A lone tryptophan stands out among the aliphatic and charged side chains of a helical patch on the target, a hemerythrin domain-containing protein from Neisseriaceae. All structures and effects described here came from comparing computed models, and none was measured.

Target sequence: MKRHPALQDFSREHHTALSLANRIRKQPQADHQADIERHRDELLQHFDAEEQQFLPYWPQLPIALQQRFAAEHAELRRLLAQTPADAAQLAELLTAHVRFEERELFNAIQDLLPPAATS

Starting minibinder: QKLTITYSEDISEEEKKIIKKLAKEALRILREELPKKKKARLKSKDVTVEAARVEIDGNVYLVLLFFAKDEKGKEIMAFLALRLN

Folding the sequences together gives this model.
């Protein structure tokens, strides 16, 4: 299914997030602190942008989606601020969160978005 | 400044006390941080909070969803989660 244009940048950014999580998962005993720090601001900006983009549609989403989105963003922010990093927990939650967004949240939001302008 | 809190049914009276304190403190922090990060200010009235217990991967959270408007009337969403376990 083609992602609505309003969500395409978020889905592209999800590939970068999953790549980080996969690097952590493949070498769980390695020190990932520098890799996580390199991605922290990008991930925080991604969360901020999603919150602002979804705001007009937020009251129309099922409450369970709102609650999970909020809790996972808050927990991810906490994990990203943690020093030293808990890389395993970050990788696990980041992966679960991307799956939640791509499989559930973005589908619900797309049903509320106006049709793409052209075509 | 009006802070209206709605609680889900599974929230205990003890948890409501915690939520009220968190909401007031978080609102103060939000007013401080919003101009720095998003270049906006909360309109001083009519902030609502929807509070719920949420379980994710065995962890239980009190989730607070803040709904407010900035000084230009634009809607602002913010949230806070507190892990209980």
């Amino acid at each position: 299914m083609k992602r609505h244009p309003a969500l395409q940048d978020f889905s592209r950014e999800h590939h970068t997030a999953l790549s980080l999580a996969n690097r952590i998962r493949k070498q769980p005993q390695a020190d990932h602190q520098a890799d996580i720090e390199r991605h922290r601001d990008e991930l925080l900006q991604h969360f901020d942008a999603e919150e602002q983009q979804f705001l007009p549609y937020w009251p129309q989403l099922p409450i369970a989606l709102q609650q999970r989105f909020a809790a996972e963003h808050a927990e991810l922010r906490r994990l990203l601020a943690q020093t030293p990093a808990d890389a395993a927990q970050l990788a696990e939650l980041l992966t679960a969160h991307v799956r939640f967004e791509e499989r559930e949240l973005f589908n619900a939001i797309q049903d509320l978005l106006p049709p793409a302008a052209t075509s | 400044q009006k802070l209206t809190i709605t609680y889900s049914e599974d929230i205990s009276e003890e948890e409501k006390k915690i939520i009220k304190k968190l909401a007031k403190e978080a609102l103060r922090i939000l007013r401080e941080e919003l101009p720095k990060k998003k270049k906006a200010r909360l309109k001083s009235k009519d902030v609502t909070v929807e509070a719920a217990r949420v379980e994710i991967d065995g962890n239980v959270y009190l989730v607070l969803l803040f709904f407010a408007k900035d000084e230009k009337g634009k809607e602002i969403m913010a949230f806070l989660a507190l892990r209980l376990n």

The 85-residue binder faced the target's helices with strands 2, 3 and 4. Each mutant was built on the best design so far, the current lead, and compared with it. Swaps always refer to binder residues.

## R83D

R83, on strand 4, formed a salt bridge with target E75 and lay near the like-charged target R78. The R83D mutant was predicted to bind far worse and could not be placed reliably. The swap probably turned attraction to target E75 into repulsion.

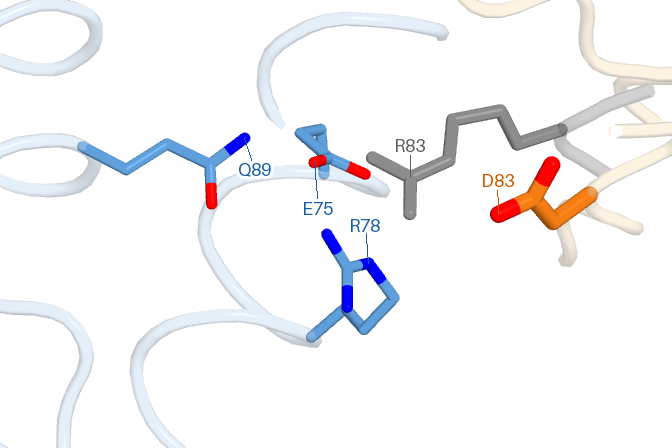
R83D near target E75, R78 and Q89, with the old side chain gray, the new one orange and target residues blue. The close-ups each come from a single predicted structure, whose polar contacts are dashed; the description keeps to bonds found in a majority of the models.

## F67L

F67L shrank a strand 3 residue that rested against target W58. The mutant outperformed the starting design in silico and became the current lead. L67 had no consistent partner, but binder D57 gained a salt bridge to target R68 while nearing the like-charged target E72, and binder A81 met target A71. Removing the ring may have let the sheet settle differently.

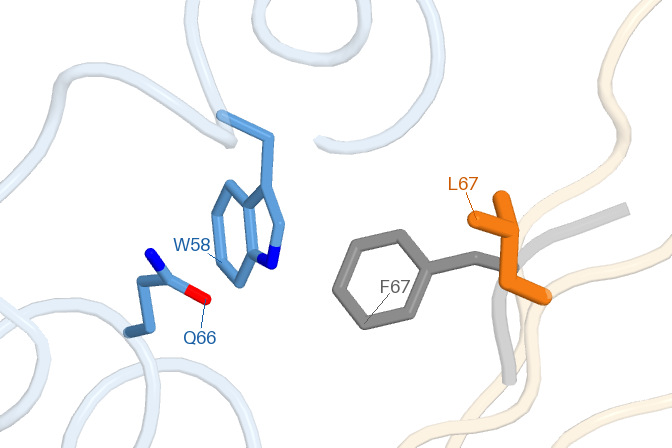
F67L with target W58 and Q66.

## A78H

A78H enlarged a strand 4 residue with no regular target contact, giving a poorer predicted binder. H78 found no partner either, and the new contacts of binder D57 and A81 disappeared. The bulkier side chain may have acted indirectly, by disturbing the sheet.

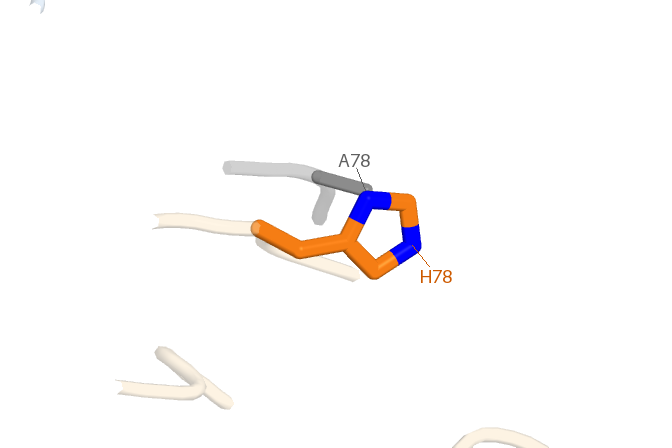
A78H, with no target residue close enough to draw.

## M77E

M77, on strand 4, lay against target L55 and W58. With M77E, predicted binding was far worse and no dependable pose emerged. A carboxylate is costly to bury against leucine and tryptophan, and nearby target E51 may have repelled it.

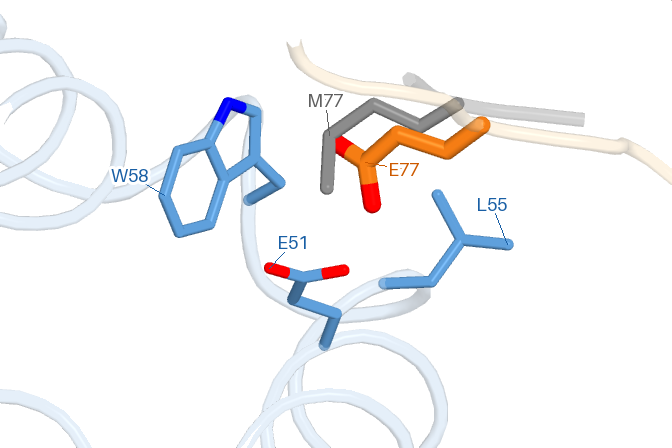
M77E with target E51, L55 and W58.

## A52Q, M77Q and F79H

A52, on strand 2, grazed target Q67. On strand 4, M77 covered target L55 and W58, and F79 met target E51, A70 and H73. Swapped together, they underperformed badly in silico, leaving the binder's placement uncertain. Making two hydrophobic contacts polar was a plausible cause, though no swap was tested separately.

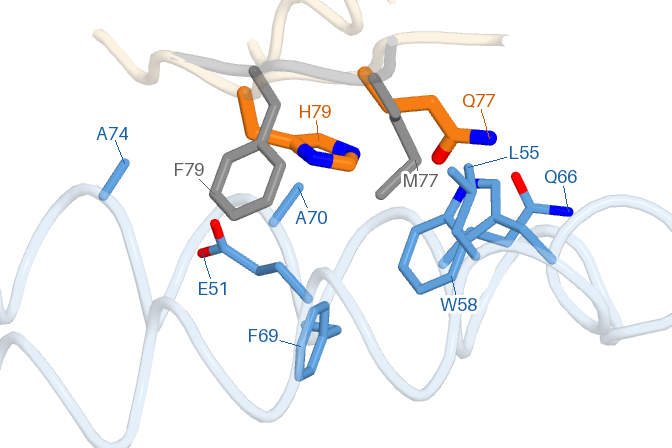
F79H and M77Q laid onto the earlier design's pose, with target E51, L55, W58, Q66, F69, A70 and A74.

## L65M

L65, on strand 3, only brushed target Q66 and A70. The L65M mutant was predicted to bind far better and took over as the current lead. M65 fitted against target Q66, Q67 and A70, probably because the longer, unbranched chain reached surface that leucine could not.

Binder A52, V63 and E75 also gained contacts with target Q67, A70 and L55, respectively, and binder D57 moved clear of target E72. The contact of binder A81 with target A71 and the R83 salt bridge were lost, so that bridge was evidently dispensable.

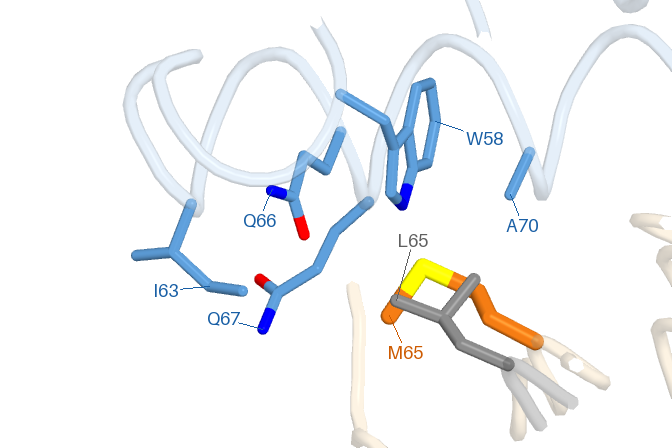
L65M with target W58, I63, Q66, Q67 and A70.

## N59R

N59R added a positive charge at a strand 3 position with no lasting target contact. Predicted binding stayed about the same, and the swap was not kept. R59 just reached target L93, apparently too lightly to matter.

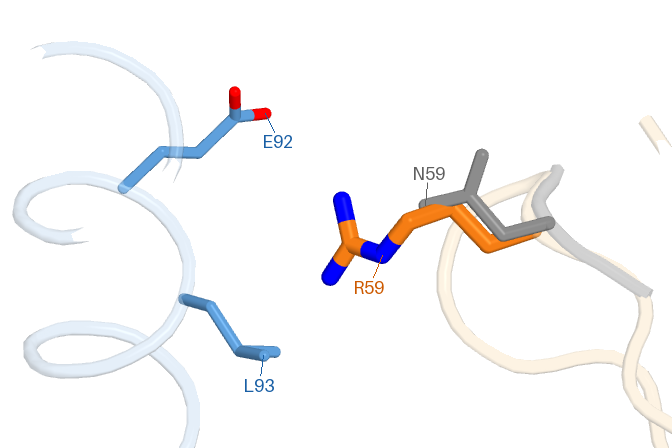
N59R with target E92 and L93.

## E50Q

E50, on strand 2, skimmed target I63 and Q66. The E50Q mutant performed much like the current lead in silico. Glutamine kept both faint contacts, suggesting that the charge contributed little.

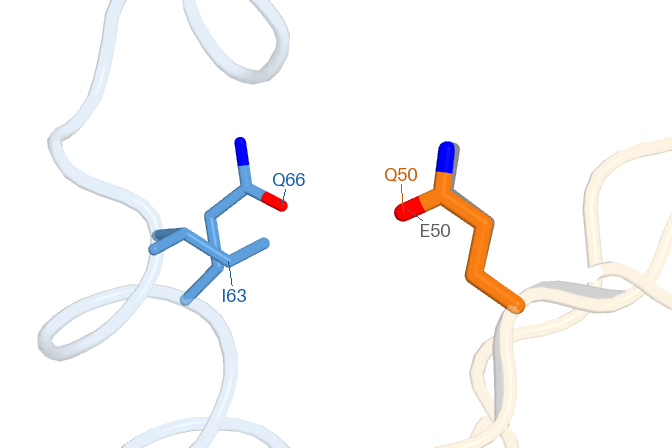
E50Q with target I63 and Q66.

## E75K

Binder E75, on strand 4, leaned on target L55. Reversing its charge with E75K gave an about equally good predicted binder. Lysine kept the contact, which presumably did not depend on the charged tip.

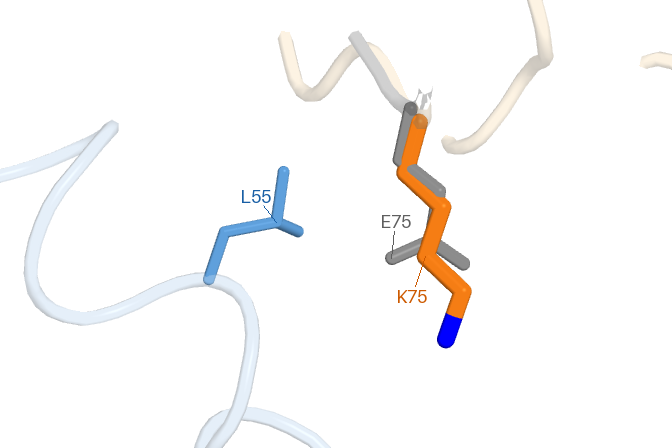
E75K with target L55.

## M65I, L67F and M77E

On strand 3, M65 contacted target Q66, Q67 and A70, while L67 grazed target L55. M77, on strand 4, met target E51, L55 and W58. The triple mutant was a far poorer predicted binder, with no trustworthy pose. M77E alone had done similar damage to an earlier lead and could have sufficed here, so the effects of M65I and L67F remained unknown.

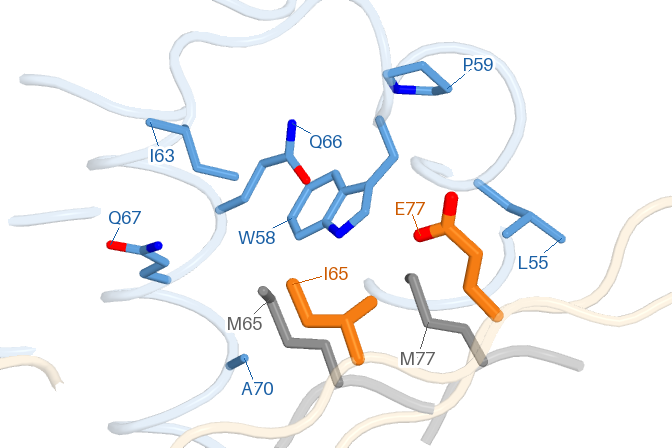
M77E and M65I with target L55, W58, P59, I63, Q66, Q67 and A70.

## Y61R, F79W and L80F

Y61, on strand 3, rested on target E75. On strand 4, F79 sat among target E51, W58, F69, A70 and H73, and L80 brushed target A74. The combined mutant was predicted to bind far worse and had no convincing placement. Tryptophan may have overfilled the space around position 79, but either other swap could have been responsible.

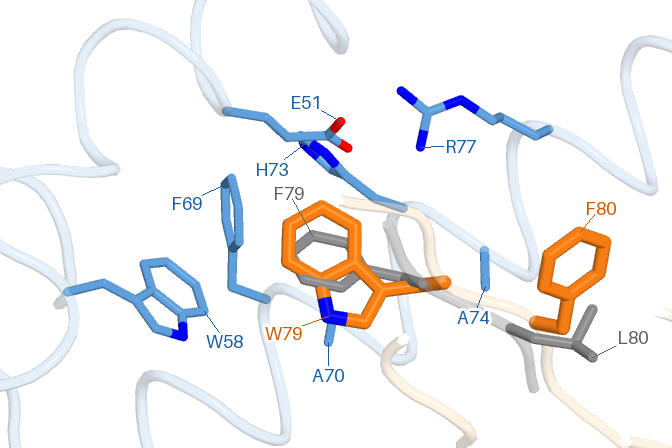
F79W and L80F with target E51, W58, F69, A70, H73, A74 and R77.

## E75Y

E75Y put an aromatic ring where strand 4 met target L55. In silico, the mutant was about level with the current lead. Tyrosine touched the same leucine and gained no other partner, so its extra surface seemed to go unused.

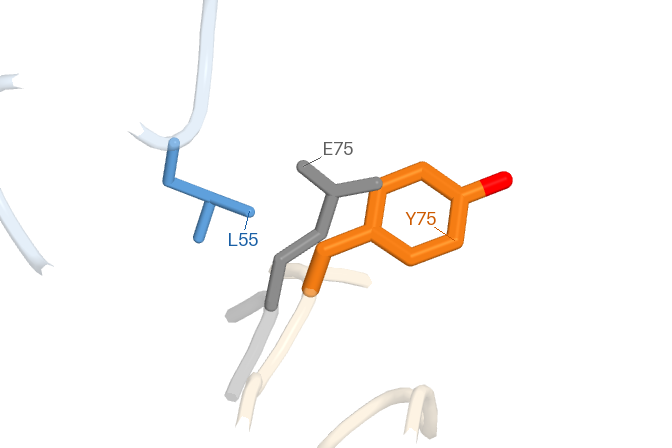
E75Y with target L55.

## E75S

E75S shortened the same strand 4 neighbor of target L55. Predicted binding hardly changed. Even serine retained the contact, suggesting that it relied on atoms near the backbone. None of the swaps at this position was carried forward.

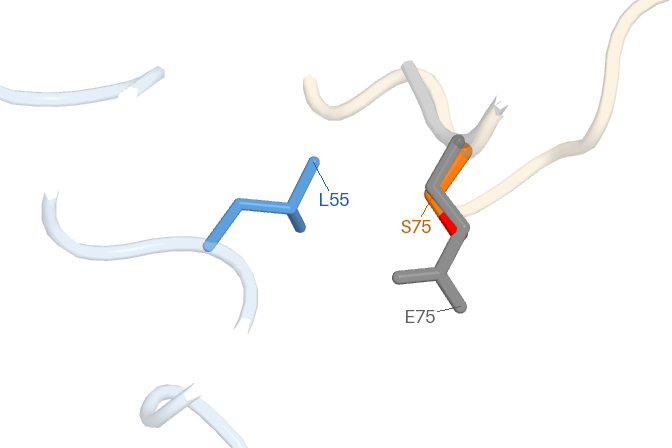
E75S with target L55.

## I56R

I56, on strand 2, nestled against target R68. The I56R mutant underperformed by a wide margin in silico and lacked a reliable pose. Isoleucine could lie along the hydrocarbon stem of the target's arginine, whereas a second arginine probably brought repulsion.

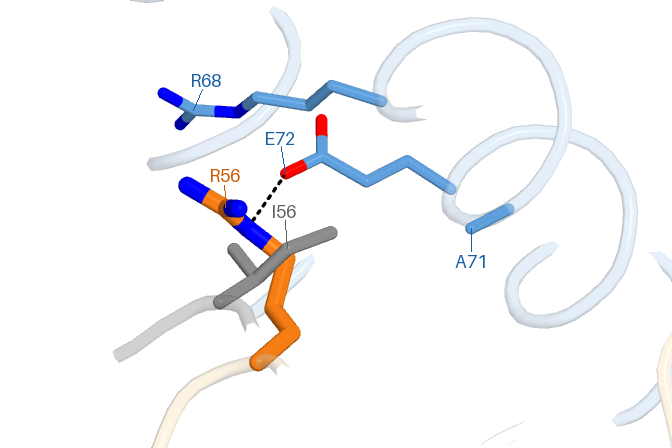
I56R with target R68, A71 and E72.

## M77F

M77F made the strand 4 contact with target E51, L55 and W58 aromatic. The result was a poorer predicted binder. Phenylalanine kept all three partners, so the contacts alone did not explain the drop. Given that glutamate also fared poorly, the site may have needed flexibility as well as hydrophobicity.

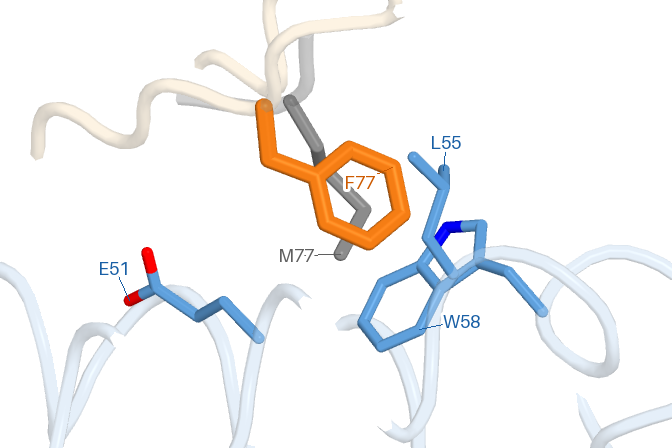
M77F with target E51, L55 and W58.

## K74L

K74, on strand 4, lightly touched target Q52. The K74L mutant was predicted to bind far worse, even though L74 settled against target L55 and P59. Binder I76 gained target L55 and W58, and binder M65 gained target W58 but lost target Q67. Binder E75 lost target L55, and binder M77 lost target E51. The leucine may have drawn the sheet into a less favorable position.

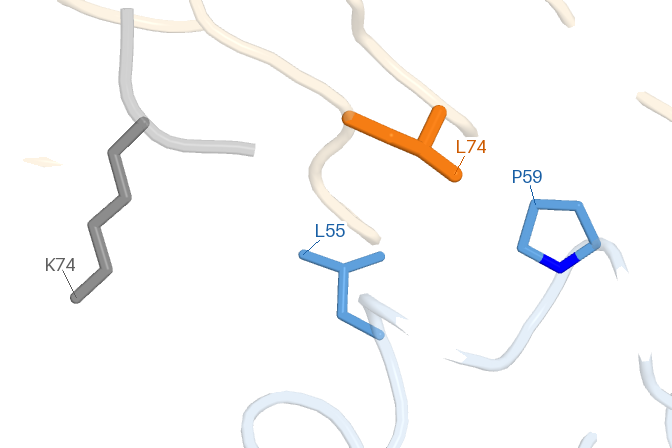
K74L with target L55 and P59, the old binder laid onto the new pose.

## K37R, N59R and L80A

K37 on helix 1 and N59 on strand 3 had no regular target partners, and L80 on strand 4 grazed target A74. The triple mutant outperformed the current lead in silico and replaced it.

R37 lay near the like-charged target R77, R59 brushed target L93, and A80 still grazed target A74, while binder A52 lost its packing against target Q67. These contacts did not account for the gain. N59R alone had been neutral, which pointed to the other swaps or to the combination.

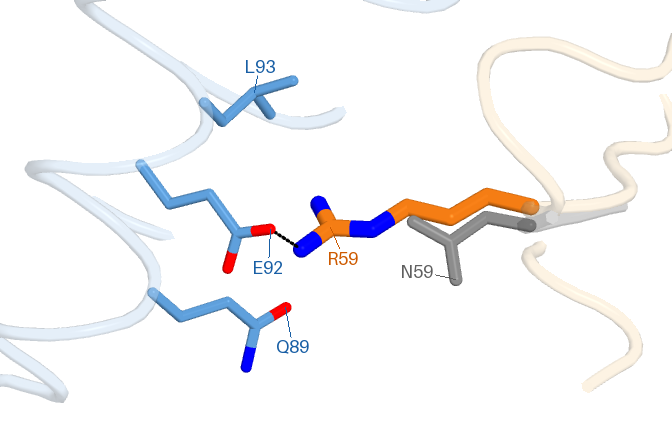
N59R with target Q89, E92 and L93.

## D57E

D57, in the loop between strands 2 and 3, formed a salt bridge with target R68. D57E left predicted binding about unchanged and was not adopted. The bridge survived, so either length of acid appeared to serve.

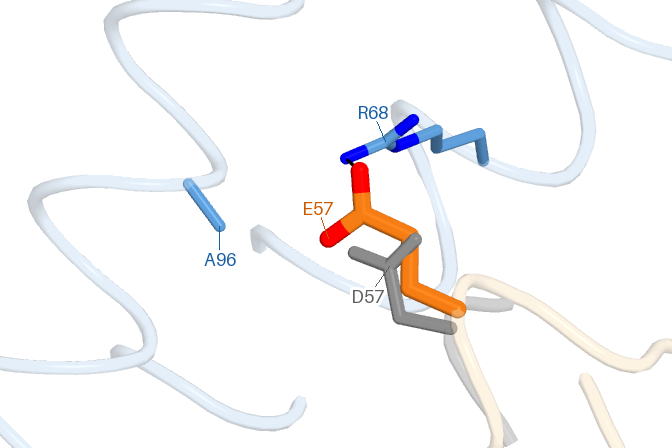
D57E with target R68 and A96.

## A52G

A52G removed a strand 2 methyl group that skimmed target Q67. The mutant was a comparable predicted binder and was not kept. Glycine retained the faint contact, binder I56 and A81 gained target E72 and A71, respectively, and the salt bridge from binder D57 to target R68 was lost. These shifts may have offset one another.

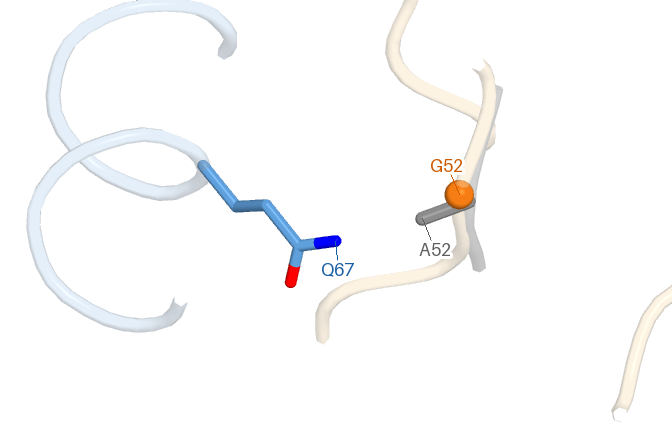
A52G with target Q67.

## The final design and the target's preferences

The best design carried F67L, L65M, K37R, N59R and L80A. It was predicted to bind far better than the starting design, with a confidently modelled interface.

Final sequence: QKLTITYSEDISEEEKKIIKKLAKEALRILREELPKRKKARLKSKDVTVEAARVEIDGRVYLVLMFLAKDEKGKEIMAFAALRLN

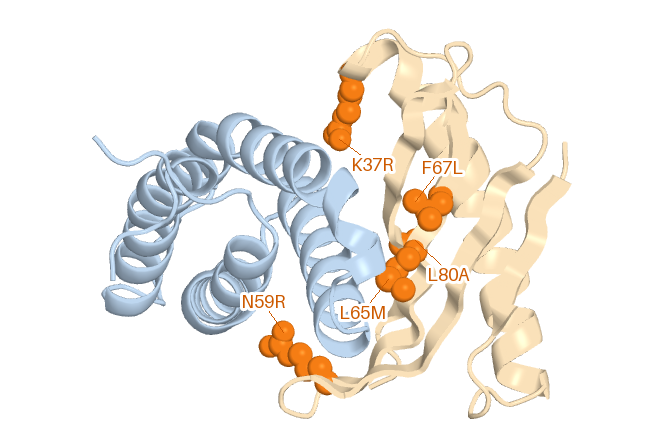
The final complex, with the target pale blue, the binder pale orange and side chains that differ from the start as orange spheres.

The predictions favored a hydrophobic sheet face fitted closely to the target's helices. Flexible methionine was the best residue tried at binder position 65, against target W58, Q66, Q67 and A70, and at 77, against target E51, L55 and W58. Binder F79 sat among target E51, W58, F69, A70 and H73, though it was never swapped alone. At binder position 67, leucine was preferred to phenylalanine.

Binder V54, Y61 and V63 extended the interface across target Q67, A70, A71 and E75. Target R68 was met by the aliphatic I56 and by an acid of either length at binder position 57. Binder position 75 accepted varied side chains, and 50, 52 and 59 tolerated the single swaps tried.

The predictions disfavored an acid or an aromatic ring at binder position 77, arginine at 56, aspartate at 83, histidine at 78 and leucine at 74. Added hydrophobic contact appeared to help only when it suited the fit of the whole sheet.